User: Which surface does this antibody Fv cover on its target, an antibiotic biosynthesis monooxygenase from an Acidimicrobiaceae bacterium?

Target: MQLIYFETVRDSHDNDDLHATAVADMRVLAEETDGFVQWRDRDEGLTYWGVVIFENEEAAVRWSTHPDHARIHNLAEGGLYASIRTIAFDSVRDKSYRDGA

Starting design: VH: QVQLVQSGAEVKKPGSSVKVSCKASGGTFSNYLDGWVRQAPGQGLEWVGSVIPAYGITNYARKFQGRVTITADKSSNIAYMELTSLRFEDTAVYYCARGYFDPRREESRYRYRGMDVWGQGTTVTVSS VL: QSALTQPPSASGSPGQSVTISCTGTYNGVRIFRYASWYQQHAGKVPKLMIFEVSKRPSGVPDRFSGSKSGNTASLTVSGLQAEDEADYYCSSLLLLFSPVVFGGGTKLTVL

The predicted pose of the binder on its target:
């Protein structure tokens, strides 16, 4: 699996609605990409962060190189975000428990 | 209910420009996408471009990039589409259409209801 | 190159069901999350018949239904009536900031 950690920081609440819309579009694009596993995020005011998980690197690359991904990213470069950070991780172990199985 | 009323038919020469207006009456949406769709004689529907007035964000179909400008004036409820360097193949009926959306959702999702309100169309004829 | 593929024509007899398909992707991503369908009678403006794959606007009869599977959206017209004879267009707006895409249209004939 590949996990992508993402974080955005804004300077003010002036663009809360635009930020929310950009995040929603990014999540929809991920969910419609084959190999999507999970999206989890947290809104901490001007700091927004989360993780998106894909089955493999090919799926994650399909999402990150999509023309619409670039379109949304370019809106962000128009001054929406003070900083953007992303980190890609490959899984080395994957364990889960089934309750009541 | 919202109604969209467009400006009247235009006959233009090749190389000139046309500016079509679209006025909303009977109400407005706080969250909407204003789209422009054309239909050449005997042909299907073709998206030209859109504006989201709340954000001032425009999006144009690639074939029209550089020739089209779409604007909206929220205070007057009028949107405009200007197409420059007109060609014979730009002869079409030009529609404005609006779709409602709600970007504020519990799961960081929105709802888009399609283009449910259409203007009557504006015939643009490009002729020598 | 985001054209959606529809059959150019479809037909059925009164009372039958007809299904019109619409197929496409956008750079390897599914696009029918917010699929919509428009009806256009000759000389008239388009009318929204289906949004969000399967939802009907107020005033659209329940004999119009929509579905999706994989990279295909479908419009089904059951209990076919003469007034259903029109052109039908599928459309996609995957993301609010994406291009809008239309199919080439299907002429539905009622026999």
């Amino acid at each position: 699996m590949q996990l992508i950690y993402f974080e955005t920081v804004r300077d003010s609440h002036d663009n809360d609605d635009l930020h929310a819309t950009a995040v929603a579009d990014m999540r929809v694009l991920a969910e419609e990409t084959d190999g999507f596993v999970q999206w989890r995020d947290r809104d901490e005011g001007l700091t927004y962060w989360g993780v998106v998980i894909f089955e493999n690197e090919e799926a994650a690359v399909r999402w990150s190189t999509h023309p619409d991904h670039a379109r949304i990213h370019n809106l962000a470069e128009g001054g929406l975000y003070a900083s953007i950070r992303t980190i890609a991780f490959d899984s080395v172990r994957d364990k889960s428990y089934r309750d009541g199985a | 209910q919202v109604q969209l009323v467009q400006s009247g038919a235009e006959v233009k020469k090749p190389g000139s420009s046309v500016k079509v207006s679209c006025k909303a009456s009977g109400g407005t949406f706080s969250n909407y996408l204003d789209g422009w769709v054309r239909q050449a004689p005997g042909q299907g529907l073709e998206w030209v471009g859109s504006v989201i007035p709340a954000y001032g964000i425009t999006n144009y179909a690639r074939k029209f990039q550089g020739r089209v400008t779409i604007t909206a004036d929220k205070s007057s409820n009028i949107a405009y589409m200007e197409l420059t360097s007109l060609r014979f193949e730009d002869t079409a009926v030009y529609y404005c259409a609006r779709g409602y959306f709600d970007p504020r959702r519990e799961e960081s999702r929105y709802r888009y209801r399609g283009m449910d309100v259409w203007g009557q169309g504006t015939t643009v004829t490009v002729s020598s | 190159q985001s054209a959606l593929t529809q059959p150019p024509s479809a037909s059925g007899s009164p009372g039958q069901s007809v299904t019109i398909s619409c197929t496409g992707t956008y750079n390897g991503v599914r696009i029918f999350r917010y699929a919509s369908w428009y009806q256009q009678h000759a000389g008239k403006v388009p009318k929204l018949m289906i949004f969000e794959v399967s939802k009907r606007p107020s005033g659209v009869p329940d004999r119009f239904s929509g579905s999706k599977s994989g990279n295909t959206a479908s419009l089904t017209v059951s209990g076919l009536q003469a007034e259903d004879e029109a052109d039908y267009y599928c459309s996609s707006l995957l993301l609010l900031f994406s291009p809008v895409v239309f199919g080439g249209g299907t002429k539905l004939t009622v026999l």

Reply: It covers a largely helical, acidic face, from Asp17 to Asp34 and from His66 to Leu75. Binder residues carry H: or L: for the heavy or light chain, numbered sequentially along each, and target residues have no prefix. All structures and binding changes here are computed predictions, not laboratory measurements.

User: The starting sequence is the working design. What does L:Leu95Ser do in CDR-L3, where the leucine touches Asp25, Val28, Leu29 and Asp68?

Reply: It is predicted to weaken binding. Serine reaches only Asp25, and although neighbours pick up Val28 and Leu29, they probably cannot replace the leucine's hydrophobic bulk.

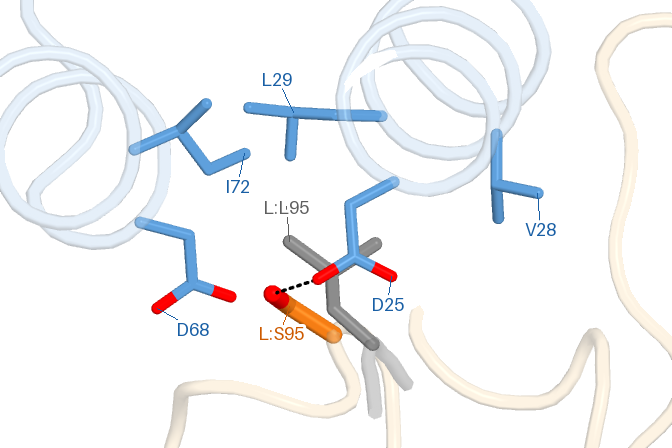
L:Leu95Ser beside Asp25, Val28, Leu29 and Asp68, with the old side chain gray, the new orange and target residues blue. Here and below, any dashes link polar atoms that lie close in one sampled model; the text goes by what most predictions agree on, which may be fewer bonds.

User: L:Ser98, in the same loop, hydrogen bonds to Asp68. How does L:Ser98Tyr fare?

Reply: The mutation is predicted to weaken binding greatly. No reliable bound arrangement emerges, so contacts cannot explain it, but the ring may be too large.

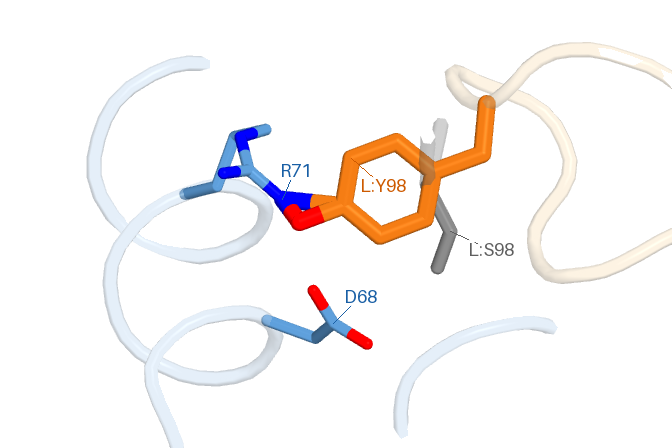
L:Ser98Tyr with Asp68 and Arg71.

User: And L:Leu95Pro, replacing the leucine against Val28 and Leu29?

Reply: Predicted binding weakens sharply, and the antibody's placement becomes uncertain. Proline, like serine, lacks leucine's reach, and it may also distort the loop.

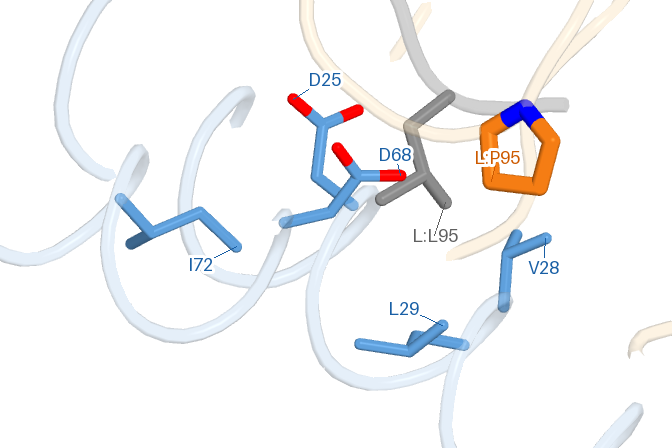
L:Leu95Pro with Asp25, Val28, Leu29 and Asp68.

User: In CDR-L1, L:Arg33 touches Val28 and forms salt bridges with Glu31 and Glu32. What about L:Arg33Val?

Reply: This is predicted to weaken binding. Valine still touches Val28 and Glu32 but cannot pair with the acids. That likely explains the loss, even though H:Arg109 gains a salt bridge to Glu32.

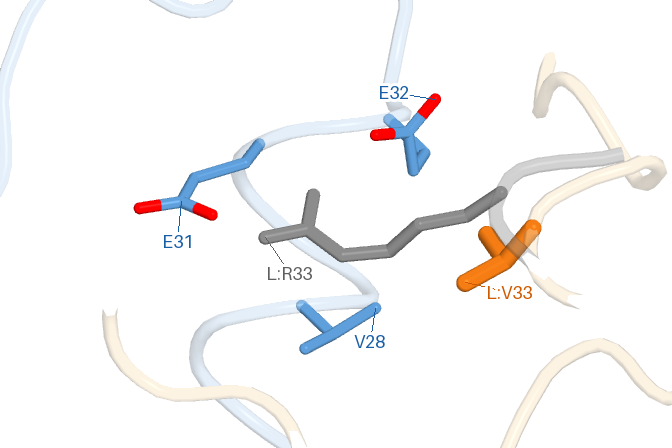
L:Arg33Val with Val28, Glu31 and Glu32.

User: L:Tyr26, also in CDR-L1, lies against His66 and Asp68, hydrogen bonding to both. What happens with L:Tyr26Asp?

Reply: It is predicted to strengthen binding and enters the working design. Aspartate hydrogen bonds to His66 and leaves Asp68, while L:Gly28 gains a backbone hydrogen bond with Asp34. Some neighbouring contacts disappear, but the loop may sit better overall.

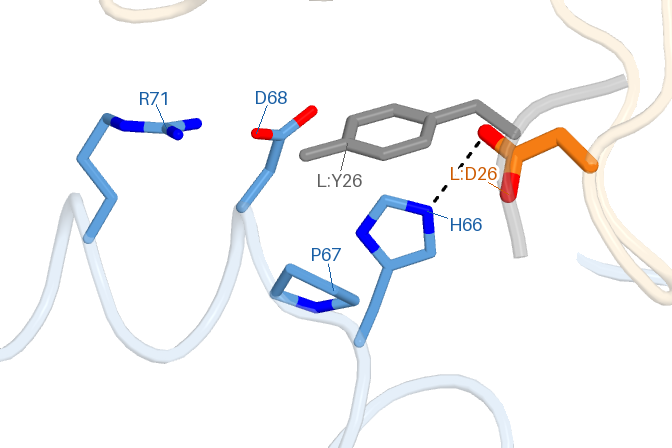
L:Tyr26Asp with His66, Pro67, Asp68 and Arg71.

User: The next trial is H:Tyr110Arg in CDR-H3. The tyrosine rests on Ala24, Asp25 and Val28 and hydrogen bonds to Asp25.

Reply: Binding is predicted to weaken substantially. Arginine forms a salt bridge with Asp25 but gives up the packing, suggesting that covering this helix matters more than matching its charge.

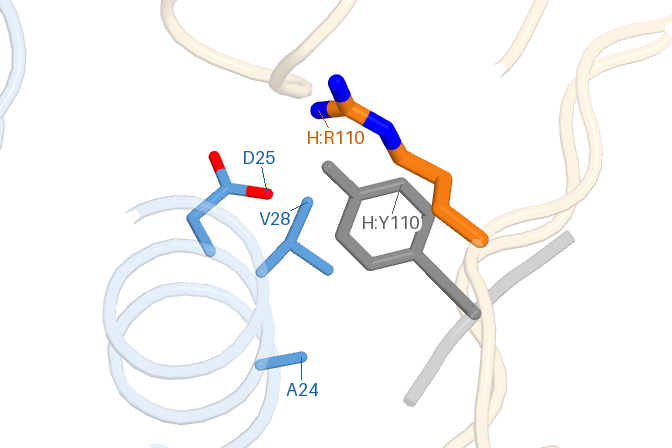
H:Tyr110Arg with Ala24, Asp25 and Val28.

User: In CDR-H2, H:Tyr55 contacts Asp17, Leu18 and Thr21, hydrogen bonding to Thr21 and the Asp17 backbone. What does H:Tyr55Lys do?

Reply: The prediction is much weaker binding. Lysine keeps only Leu18, the antibody shifts, and H:Tyr110 loses Asp25. A flexible, charged chain seems a poor substitute for a flat ring here.

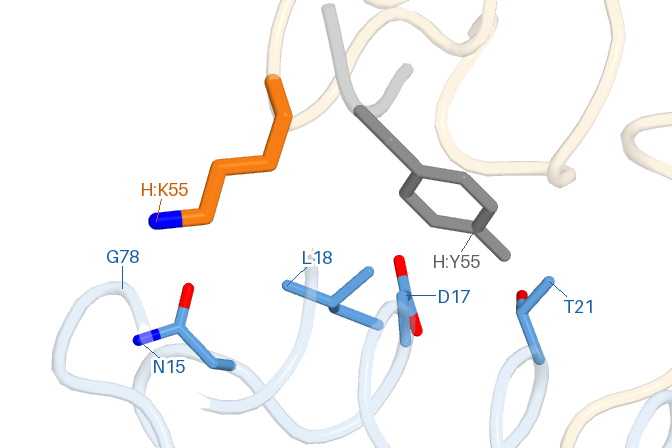
H:Tyr55Lys with Asp17, Leu18 and Thr21.

User: What if L:Ser98Gln replaces the serine bonded to Asp68?

Reply: That is predicted to weaken binding severely, leaving no dependable model of the complex. Glutamine and tyrosine can both donate hydrogen bonds, so their size is the likelier problem.

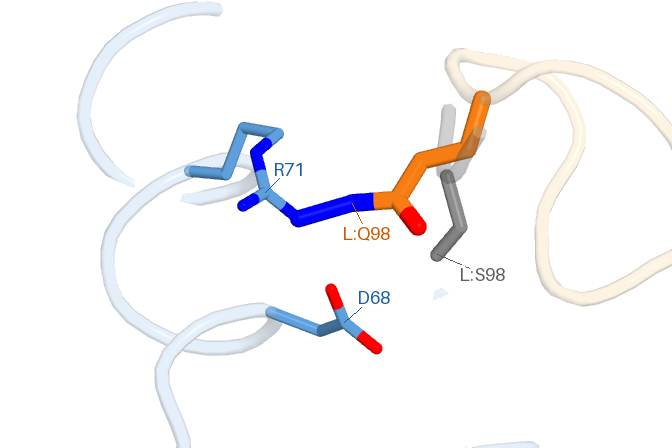
L:Ser98Gln with Asp68 and Arg71.

User: L:Gly28 has its backbone hydrogen bond with Asp34. How about L:Gly28Asn?

Reply: Here the mutation is predicted to weaken binding considerably. Asparagine makes no consistent target contact, and L:Asp26 loses its bond to His66. Perhaps the loop cannot accommodate this side chain without moving.

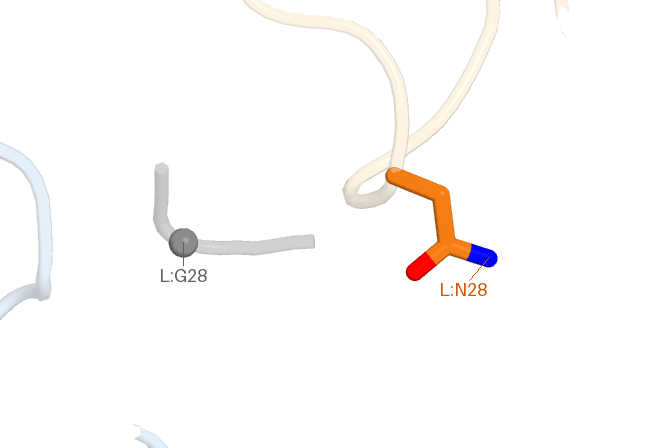
L:Gly28Asn, with the old binder laid onto the new pose and no target residue near enough to draw.

User: H:Pro103 in CDR-H3 only grazes Thr21. What comes of H:Pro103Leu?

Reply: Predicted binding strengthens, so the working design takes it on. Leucine nestles against Asp17, Ala20 and Thr21, H:Arg105 reaches Asp16 and Ala20, and H:Ser108 hydrogen bonds to Asp41. The wider coverage probably outweighs losses that include the bond from L:Asp26 to His66.

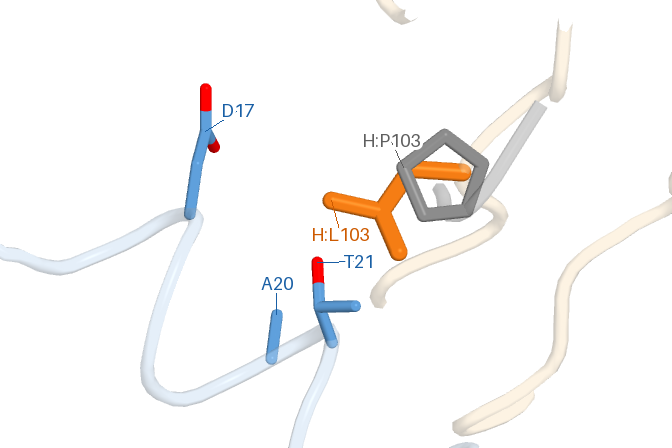
H:Pro103Leu with Asp17, Ala20 and Thr21.

User: And L:Gly28Ser, at the glycine bonded to Asp34?

Reply: Binding is predicted to stay about the same, and glycine remains. Serine preserves the backbone bond, so the position appears to tolerate a small side chain.

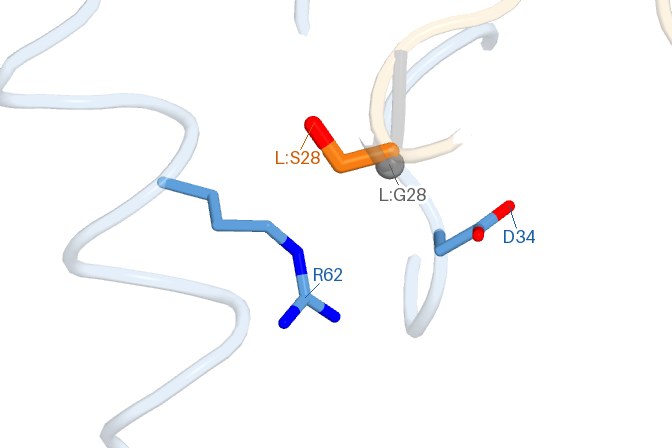
L:Gly28Ser with Asp34 and Arg62.

User: Nearby, L:Arg30 forms salt bridges with Glu32 and Asp34 and hydrogen bonds to the backbone of Glu31 and Glu32. What does L:Arg30Asn change?

Reply: It leaves predicted binding essentially unchanged and is not kept. Asparagine retains only the packing and backbone bond with Glu32. The salt bridges seem dispensable, perhaps because water competes for them.

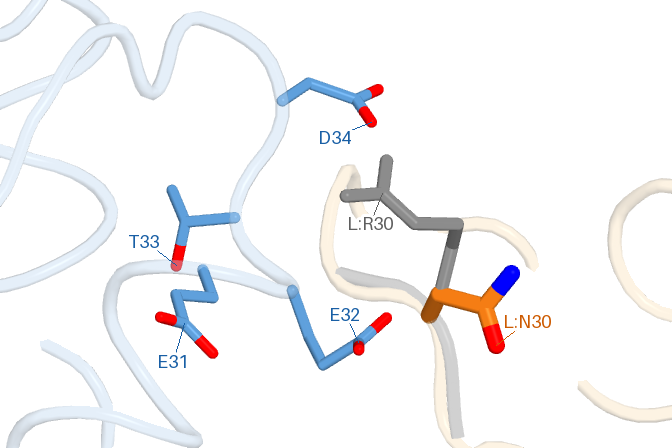
L:Arg30Asn with Glu31, Glu32, Thr33 and Asp34.

User: H:Phe101 in CDR-H3 just brushes Thr21. How does H:Phe101Thr fare?

Reply: It is predicted to weaken binding. Threonine has no stable target contact, and H:Leu103 loses Asp17. The ring may support the loop more than it grips the target.

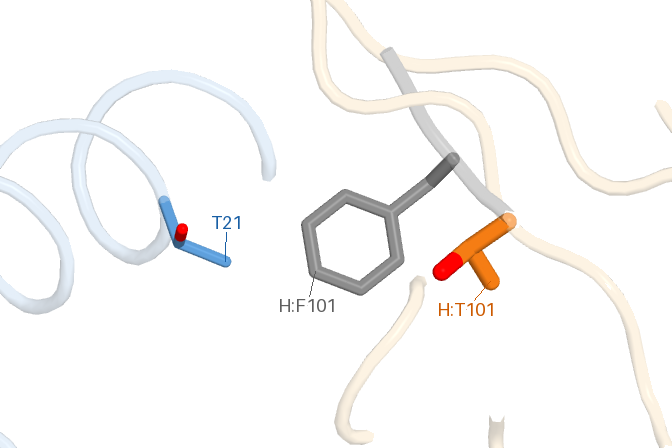
H:Phe101Thr with Thr21.

User: What about H:Phe101Ser, at that same ring by Thr21?

Reply: This one is predicted to weaken binding drastically. Serine makes no lasting contact either, and both H:Tyr55 and H:Leu103 lose Thr21. The smaller side chain costs more, which fits a supporting role for bulk.

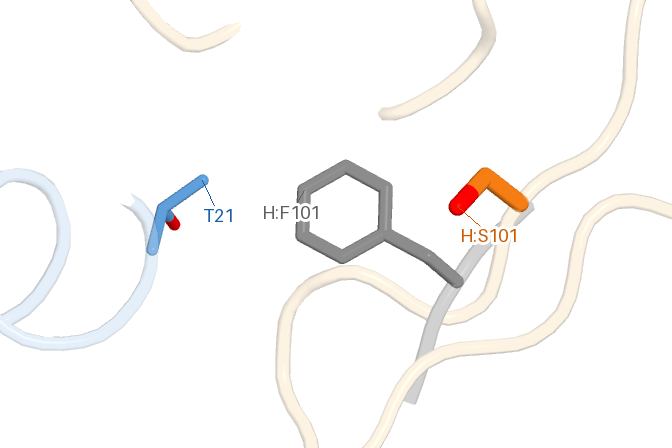
H:Phe101Ser with Thr21.

User: H:Tyr55Phe removes the hydroxyl from the tyrosine that touches Leu18 and bonds to Asp17 and Thr21. What follows?

Reply: Little change in binding is predicted, and tyrosine stays. Phenylalanine loses the hydrogen bonds but still touches all three residues. Set beside lysine, this suggests that the ring is what counts.

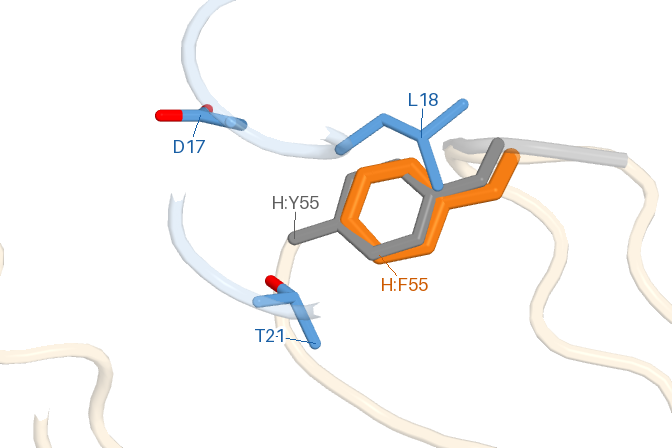
H:Tyr55Phe with Asp17, Leu18 and Thr21.

User: H:Ser108 in CDR-H3 hydrogen bonds to Asp41. What does H:Ser108Thr do?

Reply: The mutation is predicted to strengthen binding and joins the working design. Threonine keeps that bond and adds contact with Val23 and Arg27, while L:Asp26 regains His66. The extra methyl probably fills space without sacrificing the hydroxyl.

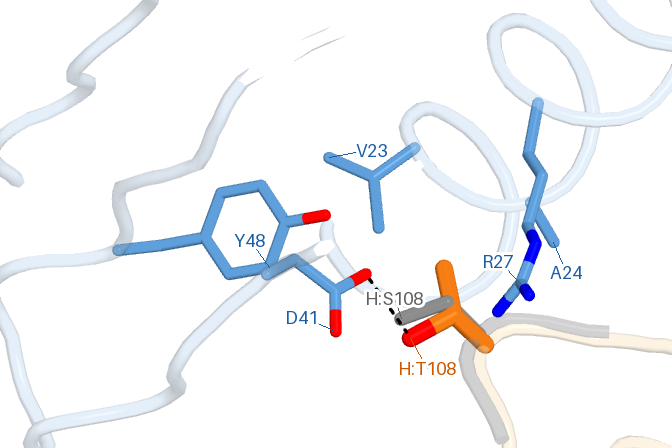
H:Ser108Thr with Val23, Arg27 and Asp41.

User: Which design is best overall?

Reply: The one combining L:Tyr26Asp, H:Pro103Leu and H:Ser108Thr. It is predicted to bind far more strongly than the start, with a confidently modelled interface.

Final design: VH: QVQLVQSGAEVKKPGSSVKVSCKASGGTFSNYLDGWVRQAPGQGLEWVGSVIPAYGITNYARKFQGRVTITADKSSNIAYMELTSLRFEDTAVYYCARGYFDLRREETRYRYRGMDVWGQGTTVTVSS VL: QSALTQPPSASGSPGQSVTISCTGTDNGVRIFRYASWYQQHAGKVPKLMIFEVSKRPSGVPDRFSGSKSGNTASLTVSGLQAEDEADYYCSSLLLLFSPVVFGGGTKLTVL

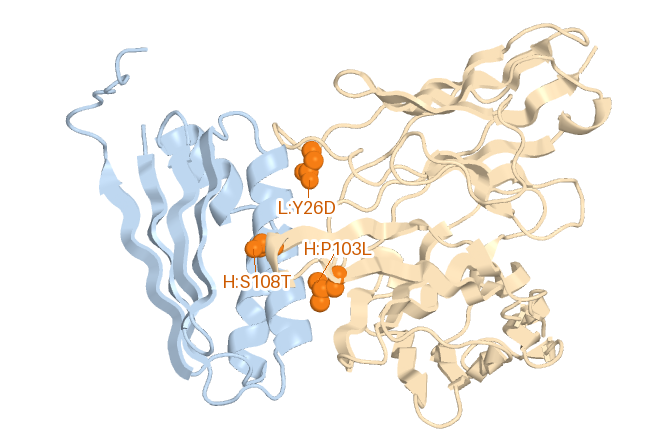
The final complex, with the target pale blue, the binder pale orange and side chains that differ from the start as orange spheres.

User: So what does this target want from a binder?

Reply: The predictions favor close packing along the helix from Asp17 to Leu29: an aromatic ring at H:55, leucine at H:103 and L:95, and tyrosine at H:110, with phenylalanine at H:101 likely supporting them. Around that core they favor threonine at H:108 by Asp41, aspartate at L:26 by His66, and arginine at L:33 by Glu31 and Glu32, whereas the charge at L:30 appears optional.

They favor keeping L:98 as serine and L:28 as glycine or serine. They argue against larger side chains at those two positions, against shrinking L:95 or H:101, and against trading the rings at H:55 and H:110 for positive charges, however acidic the surface looks.